Editing a nanobody against a putative pre-16S rRNA nuclease

The target is a putative pre-16S rRNA nuclease from the Terrabacteria group.

Target sequence, possibly one domain of the protein: MSRLLGLDIGEKRIGIAISDAMGWIATPHSVYLRVGYGPDVRHIQQLMQQLGADSVVVGLPRNMDGSLGPSAMKAQAFADKLTEAGIPVTFWDERLSTVSAQRSLIEGGMRRQQRRDTVDKVAAAVILQAYLDAHTNQ

Starting nanobody, numbered, like the target, sequentially along the chain: QVQLVESGGGLVQAGGSLRLSCAASGIGHSLLSMAWYRQDPGKQRALVARIYPDGETTYDDSVKGRFTISRDNAKNTVHLQMNSLKPEDTAVYYCNALSSENLDRYWGQGTQVTVSS

In silico complex, binder last:
């Protein structure tokens, strides 16, 4: 069984999380500073090969009315480049789980860590963990 | 049940035009985006163009200025106007929709576009 990568795709940064081999636990991994689609996709490909992941879960932030805002549209654009590179992508609706509540708890617990990088990779782990909880036995 | 039905493909000479159409049924009013992808033999599906309910669009660089995507939200129909066609535009073109329900992606059966020189 292969691992999954969880992605929190932002304009300037991508938060990255990784699952265990059995697909039970998501762990924050890293934050990648975006350069452009080509280098960005190559980084994700290299990381997947290094970590033994064969697919990705991409969080889609949605507006309160359910529509896709600019952030979600940019995440879709990146997912299209991943798909073109042969990477299987599944979207996860950030509104369908406790992602927002967990993000708030994580931010509240990180008074020593004020850096956006830490928030982004933990957010990716929350997204990936919510996906794993919905799709695998615990 | 969701169905996407493409039409408008066919054979055309280089420099010509085609208009692809796709009608979505069984989805209702809950489409977050509609798009056209293409697939070359032995390759993965690649985005050609996407349109959102508010009319915002994105295009692959290779088709900018030649292709135009448009959408009729009331009918859940998307069109791709393909002008100045080149032999490298030859591919199977797939209609795609992103549903607001569980973020499923739905695909049509594909329509062949062949551009002869």
């Amino acid at each position: 069984m292969s691992r999954l990568l969880g992605l929190d795709i932002g304009e300037k940064r991508i938060g990255i999380a990784i699952s265990d081999a059995m697909g039970w636990i998501a762990t924050p991994h890293s934050v990648y500073l975006r350069v452009g689609y080509g280098p960005d996709v190559r980084h994700i490909q290299q990381l997947m090969q290094q970590l033994g992941a064969d697919s990705v879960v991409v969080g889609l932030p949605r507006n309160m009315d359910g529509s896709l805002g600019p952030s979600a549209m940019k995440a879709q654009a990146f997912a299209d480049k991943l798909t073109e590179a042969g990477i299987p992508v599944t979207f996860w609706d950030e509104r369908l789980s406790t992602v927002s509540a967990q993000r708030s708890l994580i931010e509240g617990g990180m008074r020593r860590q004020q850096r956006r990088d830490t928030v982004d990779k933990v957010a990716a782990a929350v997204i990936l963990q919510a996906y794993l909880d919905a799709h695998t036995n615990q | 049940q969701v169905q996407l039905v493409e039409s408008g493909g066919g054979l055309v000479q280089a420099g010509g035009s085609l208009r692809l159409s796709c009608a979505a049924s069984g989805i209702g009013h809950s489409l977050l985006s509609m798009a056209w992808y293409r697939q070359d033999p032995g390759k993965q599906r690649a985005l050609v163009a996407r349109i959102y309910p508010d009319g915002e669009t994105t295009y692959d660089d290779s088709v900018k200025g030649r292709f135009t995507i448009s959408r009729d939200n009331a009918k859940n129909t998307v069109h791709l106007q393909m002008n100045s066609l080149k032999p490298e535009d030859t591919a199977v073109y797939y209609c795609n929709a992103l549903s607001s329900e569980n973020l499923d992606r739905y695909w049509g059966q594909g329509t062949q576009v062949t551009v002869s020189s």

All structures and binding outcomes here are computed by models; none has been measured.

The first design carries Y52I + E56Y + L103H + R105I. In the starting nanobody, Y52 and E56 sit in CDR2: Y52 lies against the target's L68 and M73 and hydrogen-bonds to Q76, while E56 rests on M73. In CDR3, L103 covers the target's L60, R62, F91, W92 and D93, and R105 contacts F91 and hydrogen-bonds to the backbone of V89. The variant's predicted affinity for the target decreases greatly, so the start remains the working design. The new contacts cannot be read, because the model does not settle on a reliable interface. One likely factor is that isoleucine, at both 52 and 105, cannot make the side-chain hydrogen bonds of the residues it replaces.

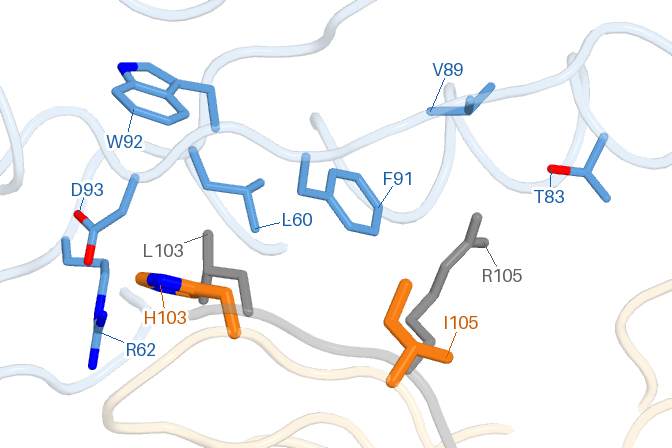
Close-up of L103H and R105I laid onto the earlier design's pose, near target residues L60, R62, T83, V89, F91, W92 and D93, with the old side chains gray, the new ones orange and the target blue. The close-ups each come from a single predicted structure, whose polar contacts are dashed; the text goes by what most predictions agree on, which may be fewer bonds.

The next design is G28T + N102G, one edit in CDR1 and one in CDR3. Neither G28 nor N102 has a steady contact with the target. According to the prediction, the variant binds the target better than the starting nanobody, and both edits are carried forward. T28 and G102 also lack steady contacts, so the interface does not explain the gain, and the pair does not show which edit matters.

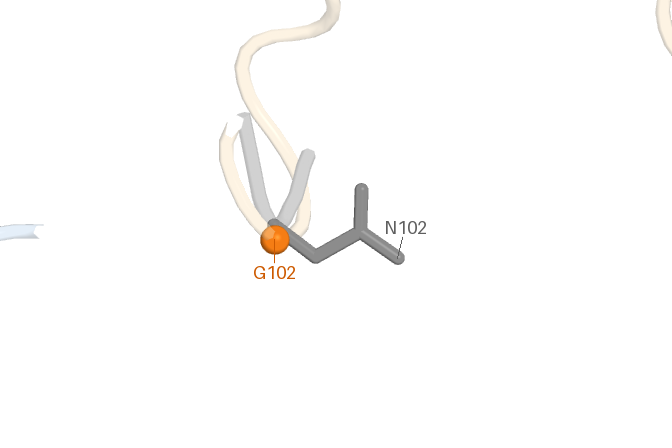
Close-up of N102G, with no target residue near enough to be drawn.

S33T + R105Q follows. S33, in CDR1, only grazes the target's Q76 in the working design; R105, in CDR3, contacts F91 and hydrogen-bonds to the backbone of V89. After these edits, the predicted affinity is higher, and T33 and Q105 join the working design. T33 lightly touches the target's L68 as well as Q76, and Q105 keeps both of arginine's contacts, though the binder's Y37 no longer rests against D80. Perhaps a neutral polar side chain suits position 105 as well as a charged one, but the two edits are not separated.

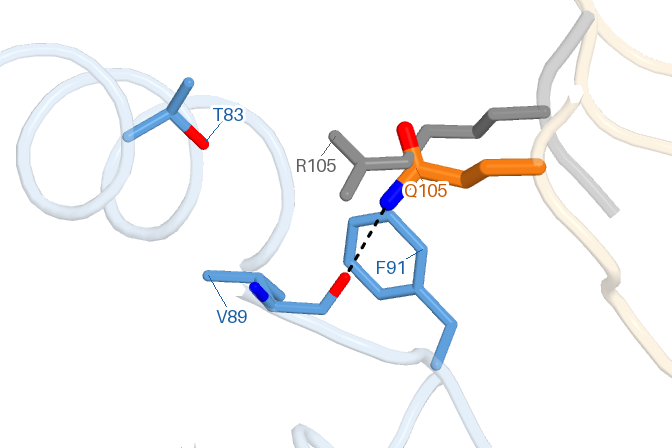
Close-up of R105Q beside target residues T83, V89 and F91.

L32G + L103F changes two leucines. L32, in CDR1, sits against the target's L68; L103, in CDR3, covers L60, R62, F91, W92 and D93. The entry for this variant reads: predicted to be a severely impaired binder. The working design stands. No dependable arrangement emerges from the model, so the fate of these contacts is unknown. Glycine has no side chain with which to cover L68, which may be part of the cost.

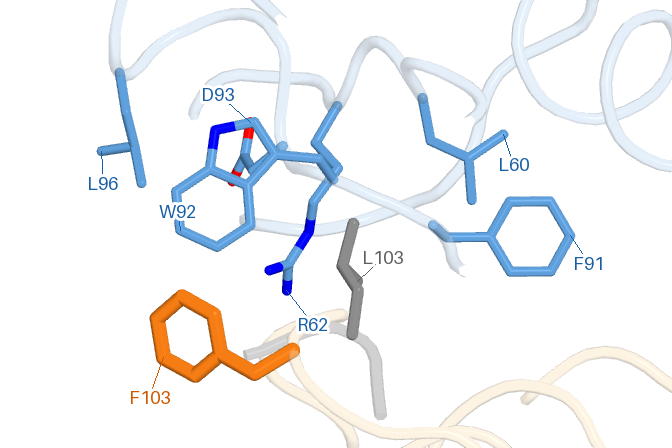
Close-up of L103F laid onto the earlier design's pose, near target residues L60, R62, F91, W92, D93 and L96.

R50Y + Y52G + G102Y + L103I spans CDR2 and CDR3. R50 lies on the target's Q76 and forms a salt bridge with D80; Y52 contacts L68 and M73 and hydrogen-bonds to Q76; G102 just reaches F91; L103 covers L60, R62, F91, W92 and D93. Together these edits are predicted to weaken binding to the target strongly, and none is kept. The modelled interface is too uncertain to yield new contacts. Tyrosine lacks arginine's positive charge and so cannot replace the salt bridge to D80, a plausible contributor among four changes.

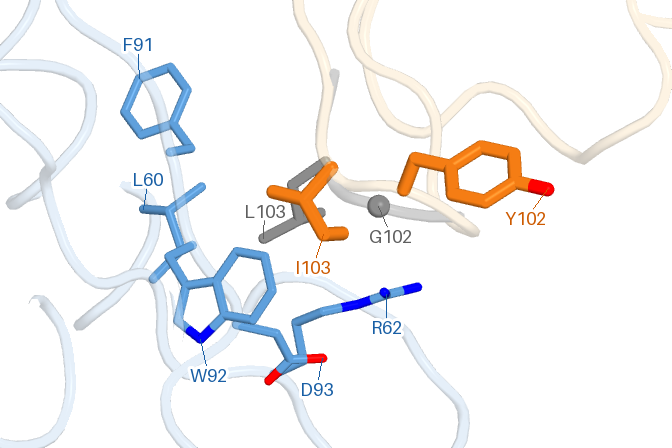
Close-up of G102Y and L103I laid onto the earlier design's pose, near target residues L60, R62, F91, W92 and D93.

The next design is L32Y + Y52F + L98D + L103E. L32 touches the target's L68, and Y52 contacts L68 and M73 while hydrogen-bonding to Q76. In CDR3, L98 rests on F91, and L103 covers L60, R62, F91, W92 and D93. The variant's predicted affinity for the target falls sharply, leaving the working design as it was. Its contacts cannot be assigned with confidence. Putting acidic side chains at 98 and 103, where leucines met the hydrophobic F91, probably hurts, though the other two edits may share the blame.

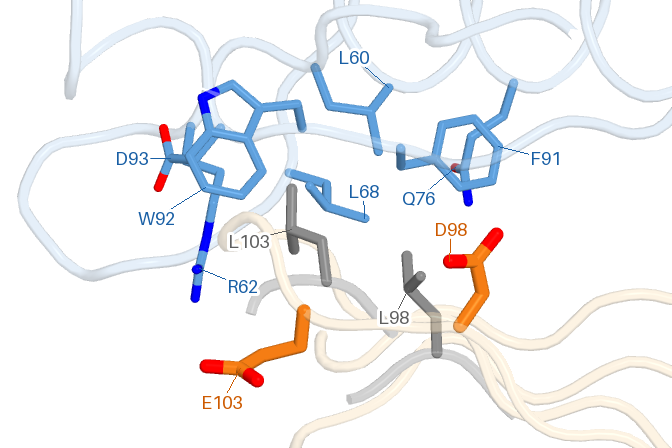
Close-up of L98D and L103E laid onto the earlier design's pose, near target residues L60, R62, L68, Q76, F91, W92 and D93.

S30R + S99A alters CDR1 and CDR3 at two residues without steady target contacts. According to the prediction, the variant binds the target about as well as the working design, which is therefore left unchanged. R30 and A99 still make no steady contact. The binder's neighboring S100 gains a hydrogen bond to the target's R62, but this brings no clear predicted benefit.

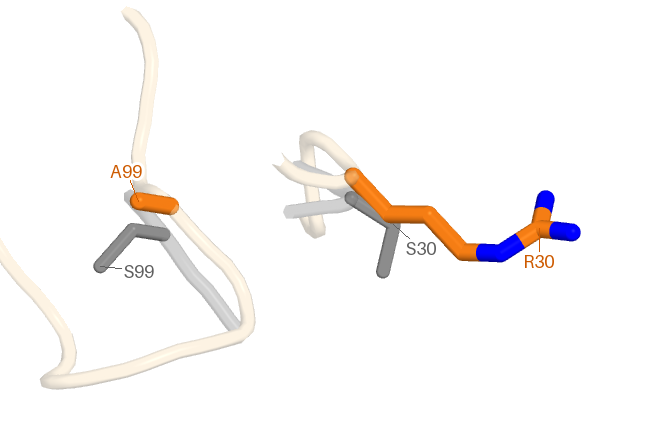
Close-up of S30R and S99A, with no target residue near enough to be drawn.

Y52H + L103A changes one contact residue in CDR2 and one in CDR3. Y52 touches the target's L68 and M73 and hydrogen-bonds to Q76; L103 spreads over L60, R62, F91, W92 and D93. After these edits, the predicted affinity is lower, and the working design is retained. H52 keeps only M73, and A103 only D93, while the binder's T33 gains a hydrogen bond to Q76. Alanine is probably too small to cover the surface that leucine did, although the change at 52 also removes contacts.

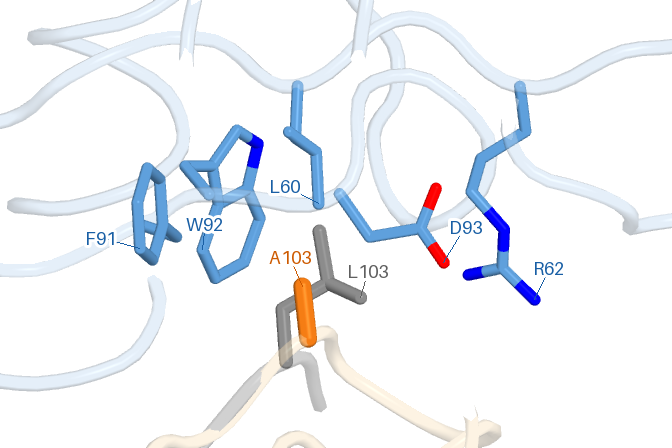
Close-up of L103A beside target residues L60, R62, F91, W92 and D93.

T33Q + L98W places larger side chains in CDR1 and CDR3. T33 lightly touches the target's L68 and Q76, and L98 rests on F91. The entry for this variant reads: predicted to be a much poorer binder. Neither edit is carried forward. The model gives no trustworthy view of the new interface. Added bulk at both positions may be hard to accommodate, but the pair cannot say which matters more.

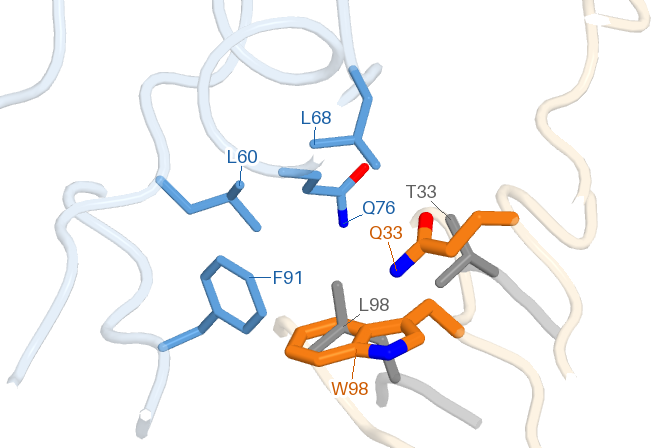
Close-up of T33Q and L98W beside target residues L60, L68, Q76 and F91.

Y52F + Q105H comes next. Y52, in CDR2, contacts the target's L68 and M73 and hydrogen-bonds to Q76; Q105, in CDR3, touches F91 and hydrogen-bonds to the backbone of V89. This pair is predicted to weaken binding to the target by a wide margin, so Y52 and Q105 stay. No new contacts can be read with confidence. Phenylalanine keeps the aromatic ring but lacks tyrosine's hydroxyl, so loss of the hydrogen bond to Q76 is a reasonable suspect.

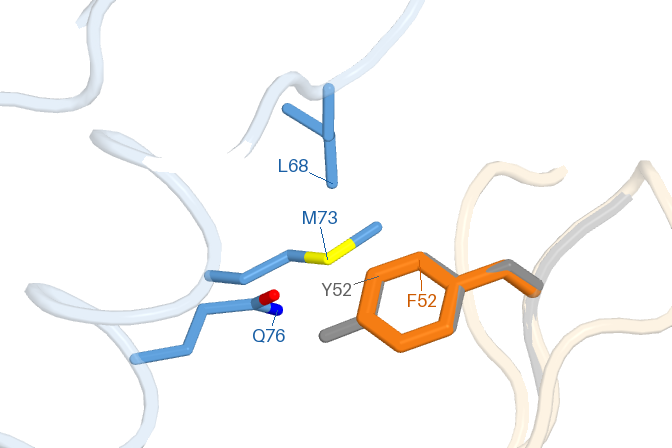
Close-up of Y52F laid onto the earlier design's pose, near target residues L68, M73 and Q76.

L32V + E56D makes two conservative-looking changes. L32, in CDR1, sits against the target's L68, and E56, in CDR2, rests on M73. The variant's predicted affinity for the target drops greatly, and the working design is kept. V32 still contacts L68, but D56 has no steady contact. Aspartate is shorter than glutamate, which may explain the lost touch on M73; whether that accounts for so large a fall is unclear.

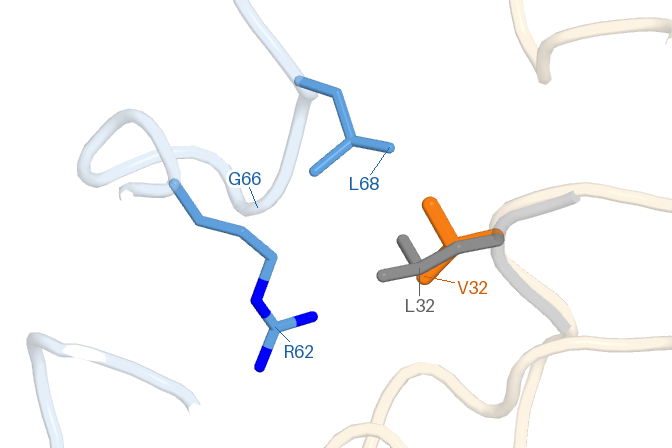
Close-up of L32V beside target residues R62, G66 and L68.

T33S + L103Q restores the starting serine in CDR1 and changes CDR3. T33 grazes the target's L68 and Q76; L103 covers L60, R62, F91, W92 and D93. According to the prediction, the variant binds the target far worse than the working design, which remains in place. Its interface is not modelled reliably enough to describe. Glutamine's polar side chain is likely a poor substitute for leucine beside L60, F91 and W92, though the effect of T33S is not isolated.

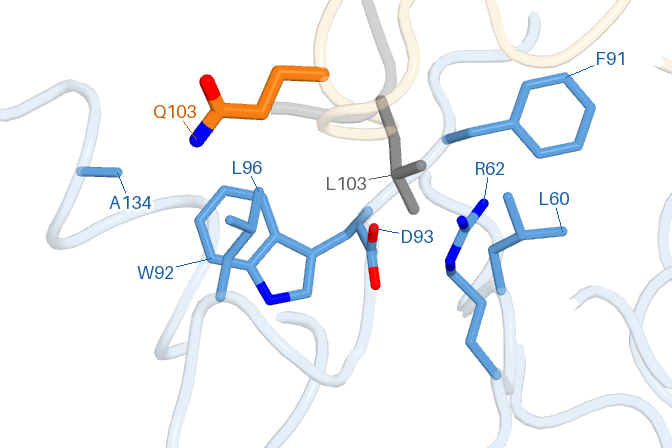
Close-up of L103Q beside target residues L60, R62, F91, W92, D93, L96 and A134.

L32Y + R50Q + Y52N + S100T touches all three CDRs. L32 contacts the target's L68; R50 lies on Q76 and forms a salt bridge with D80; Y52 contacts L68 and M73 and hydrogen-bonds to Q76; the backbone of S100 hydrogen-bonds to R62. After these edits, the predicted affinity is much lower, and all four are set aside. What replaces the old contacts remains unresolved. Glutamine is neutral and cannot form arginine's salt bridge with D80, one probable loss among several.

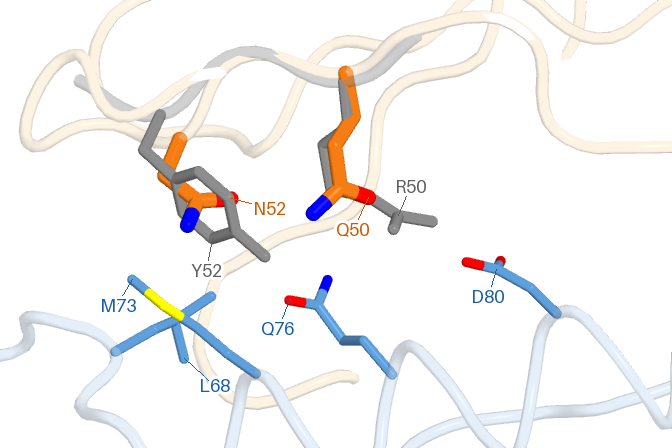
Close-up of R50Q and Y52N laid onto the earlier design's pose, near target residues L68, M73, Q76 and D80.

G102M + L103I changes adjacent CDR3 residues. G102 just reaches the target's F91, while L103 covers L60, R62, F91, W92 and D93. The entry for this variant reads: predicted to be a badly impaired binder. The working design again stands. The new contacts are too uncertain to interpret. Isoleucine is about as hydrophobic as leucine, so side-chain shape, or methionine's extra bulk next door, seems a likelier cause than lost hydrophobicity.

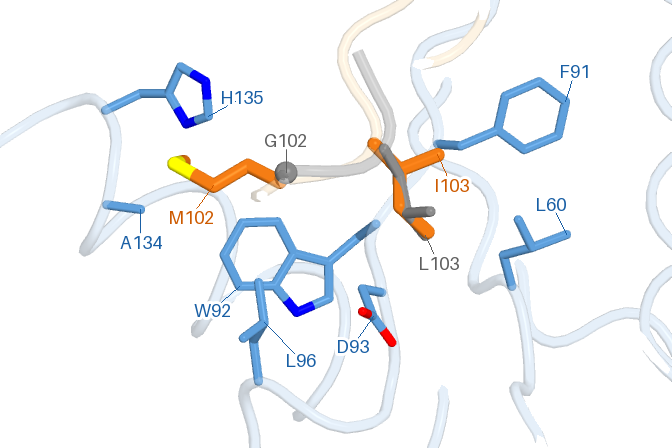
Close-up of G102M and L103I beside target residues L60, F91, W92, D93, L96, A134 and H135.

L32I + R50H pairs a CDR1 edit with one in CDR2. L32 sits against the target's L68; R50 lies on Q76 and forms a salt bridge with D80. These edits are predicted to weaken binding to the target severely, so both original residues are retained. The model offers no firm interface for comparison. Histidine is shorter than arginine and often uncharged, making it a less dependable partner for D80, but the contribution of L32I is unknown.

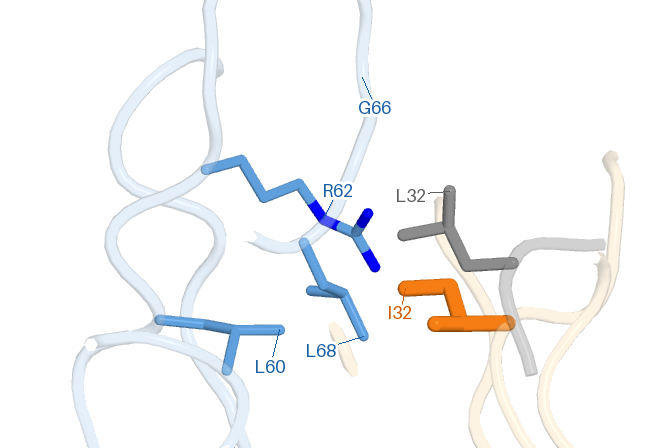
Close-up of L32I beside target residues L60, R62, G66 and L68.

L32S + Y52F changes CDR1 and CDR2. L32 contacts the target's L68; Y52 touches L68 and M73 and hydrogen-bonds to Q76. The variant's predicted affinity for the target decreases by a large amount, and neither edit is adopted. S32 only skims L68, and F52 keeps M73 but loses L68 and the hydrogen bond to Q76. T33 gains a hydrogen bond to Q76, evidently not enough to compensate. Small, polar serine offers L68 little hydrophobic cover, a likely part of the loss.

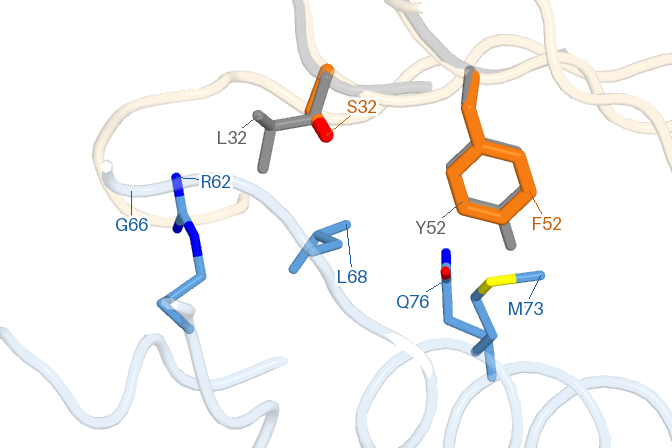
Close-up of L32S and Y52F beside target residues R62, G66, L68, M73 and Q76.

S30R + P53D + T57I + S99A edits all three CDRs at or near their ends and loops. None of the four original residues has a steady contact with the target. According to the prediction, the variant binds the target better than the working design, and all four edits are carried forward. R30 now hydrogen-bonds to the backbone of the target's D65 and G66, despite lying near the like-charged R62. The binder's Y52 also rests on Q76, and S100 gains a hydrogen bond to R62. D53, I57 and A99 make no steady contact. Because S30R + S99A alone brought no clear change, P53D, T57I or their combination with that pair may matter, but the contacts do not show how.

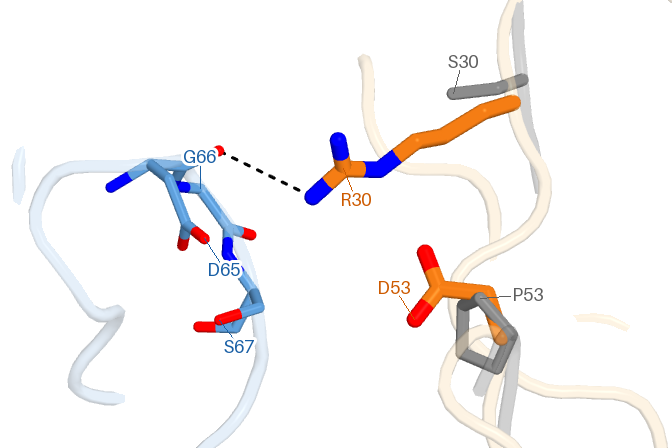
Close-up of S30R and P53D beside target residues D65, G66 and S67.

This is the best design overall, predicted to bind far better than the starting nanobody. It combines G28T, S30R, S33T, P53D, T57I, S99A, N102G and R105Q.

Sequence of the best design: QVQLVESGGGLVQAGGSLRLSCAASGITHRLLTMAWYRQDPGKQRALVARIYDDGEITYDDSVKGRFTISRDNAKNTVHLQMNSLKPEDTAVYYCNALASEGLDQYWGQGTQVTVSS

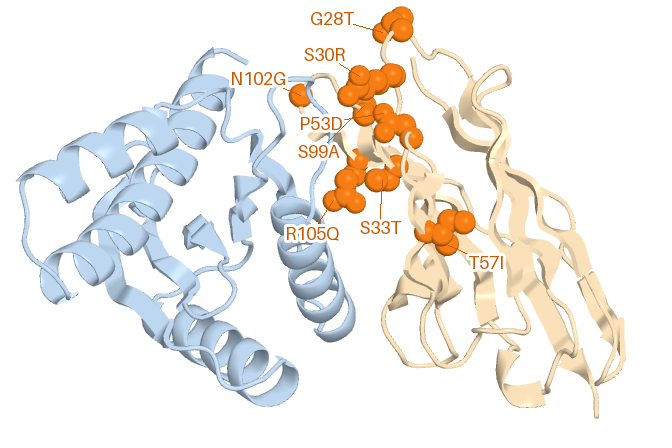
The whole complex, with the target pale blue, the binder pale orange and the side chains that differ from the start shown as orange spheres.

The predictions favor a binder that holds this target through all three CDRs. Position 103 should stay leucine, covering L60, F91 and W92 along with R62 and D93; every replacement, whether smaller, aromatic, polar, acidic or merely branched differently, appeared in a weakened design. Position 32 also favors leucine against L68. Position 52 favors tyrosine, whose ring and hydroxyl together serve L68, M73 and Q76, and position 50 favors arginine, positively charged opposite D80. Glutamate at 56 and leucine at 98 are best left alone. These changes were always made in company, so the cost of each alone remains uncertain.

Position 105 accepts glutamine, while isoleucine and histidine appeared only in weakened designs. Threonine at 33 and glycine at 102 belong to favored combinations. Arginine at 30 can reach the backbone of D65 and G66, but its benefit depends on context or is small. The main things to avoid are acidic or polar side chains at 103, loss of the positive charge at 50, and loss of the hydroxyl at 52. Framework residues Y37, Q44, A46 and L47 also touch the target, around D80, E84 and G86, but were never varied, so their preferences remain open.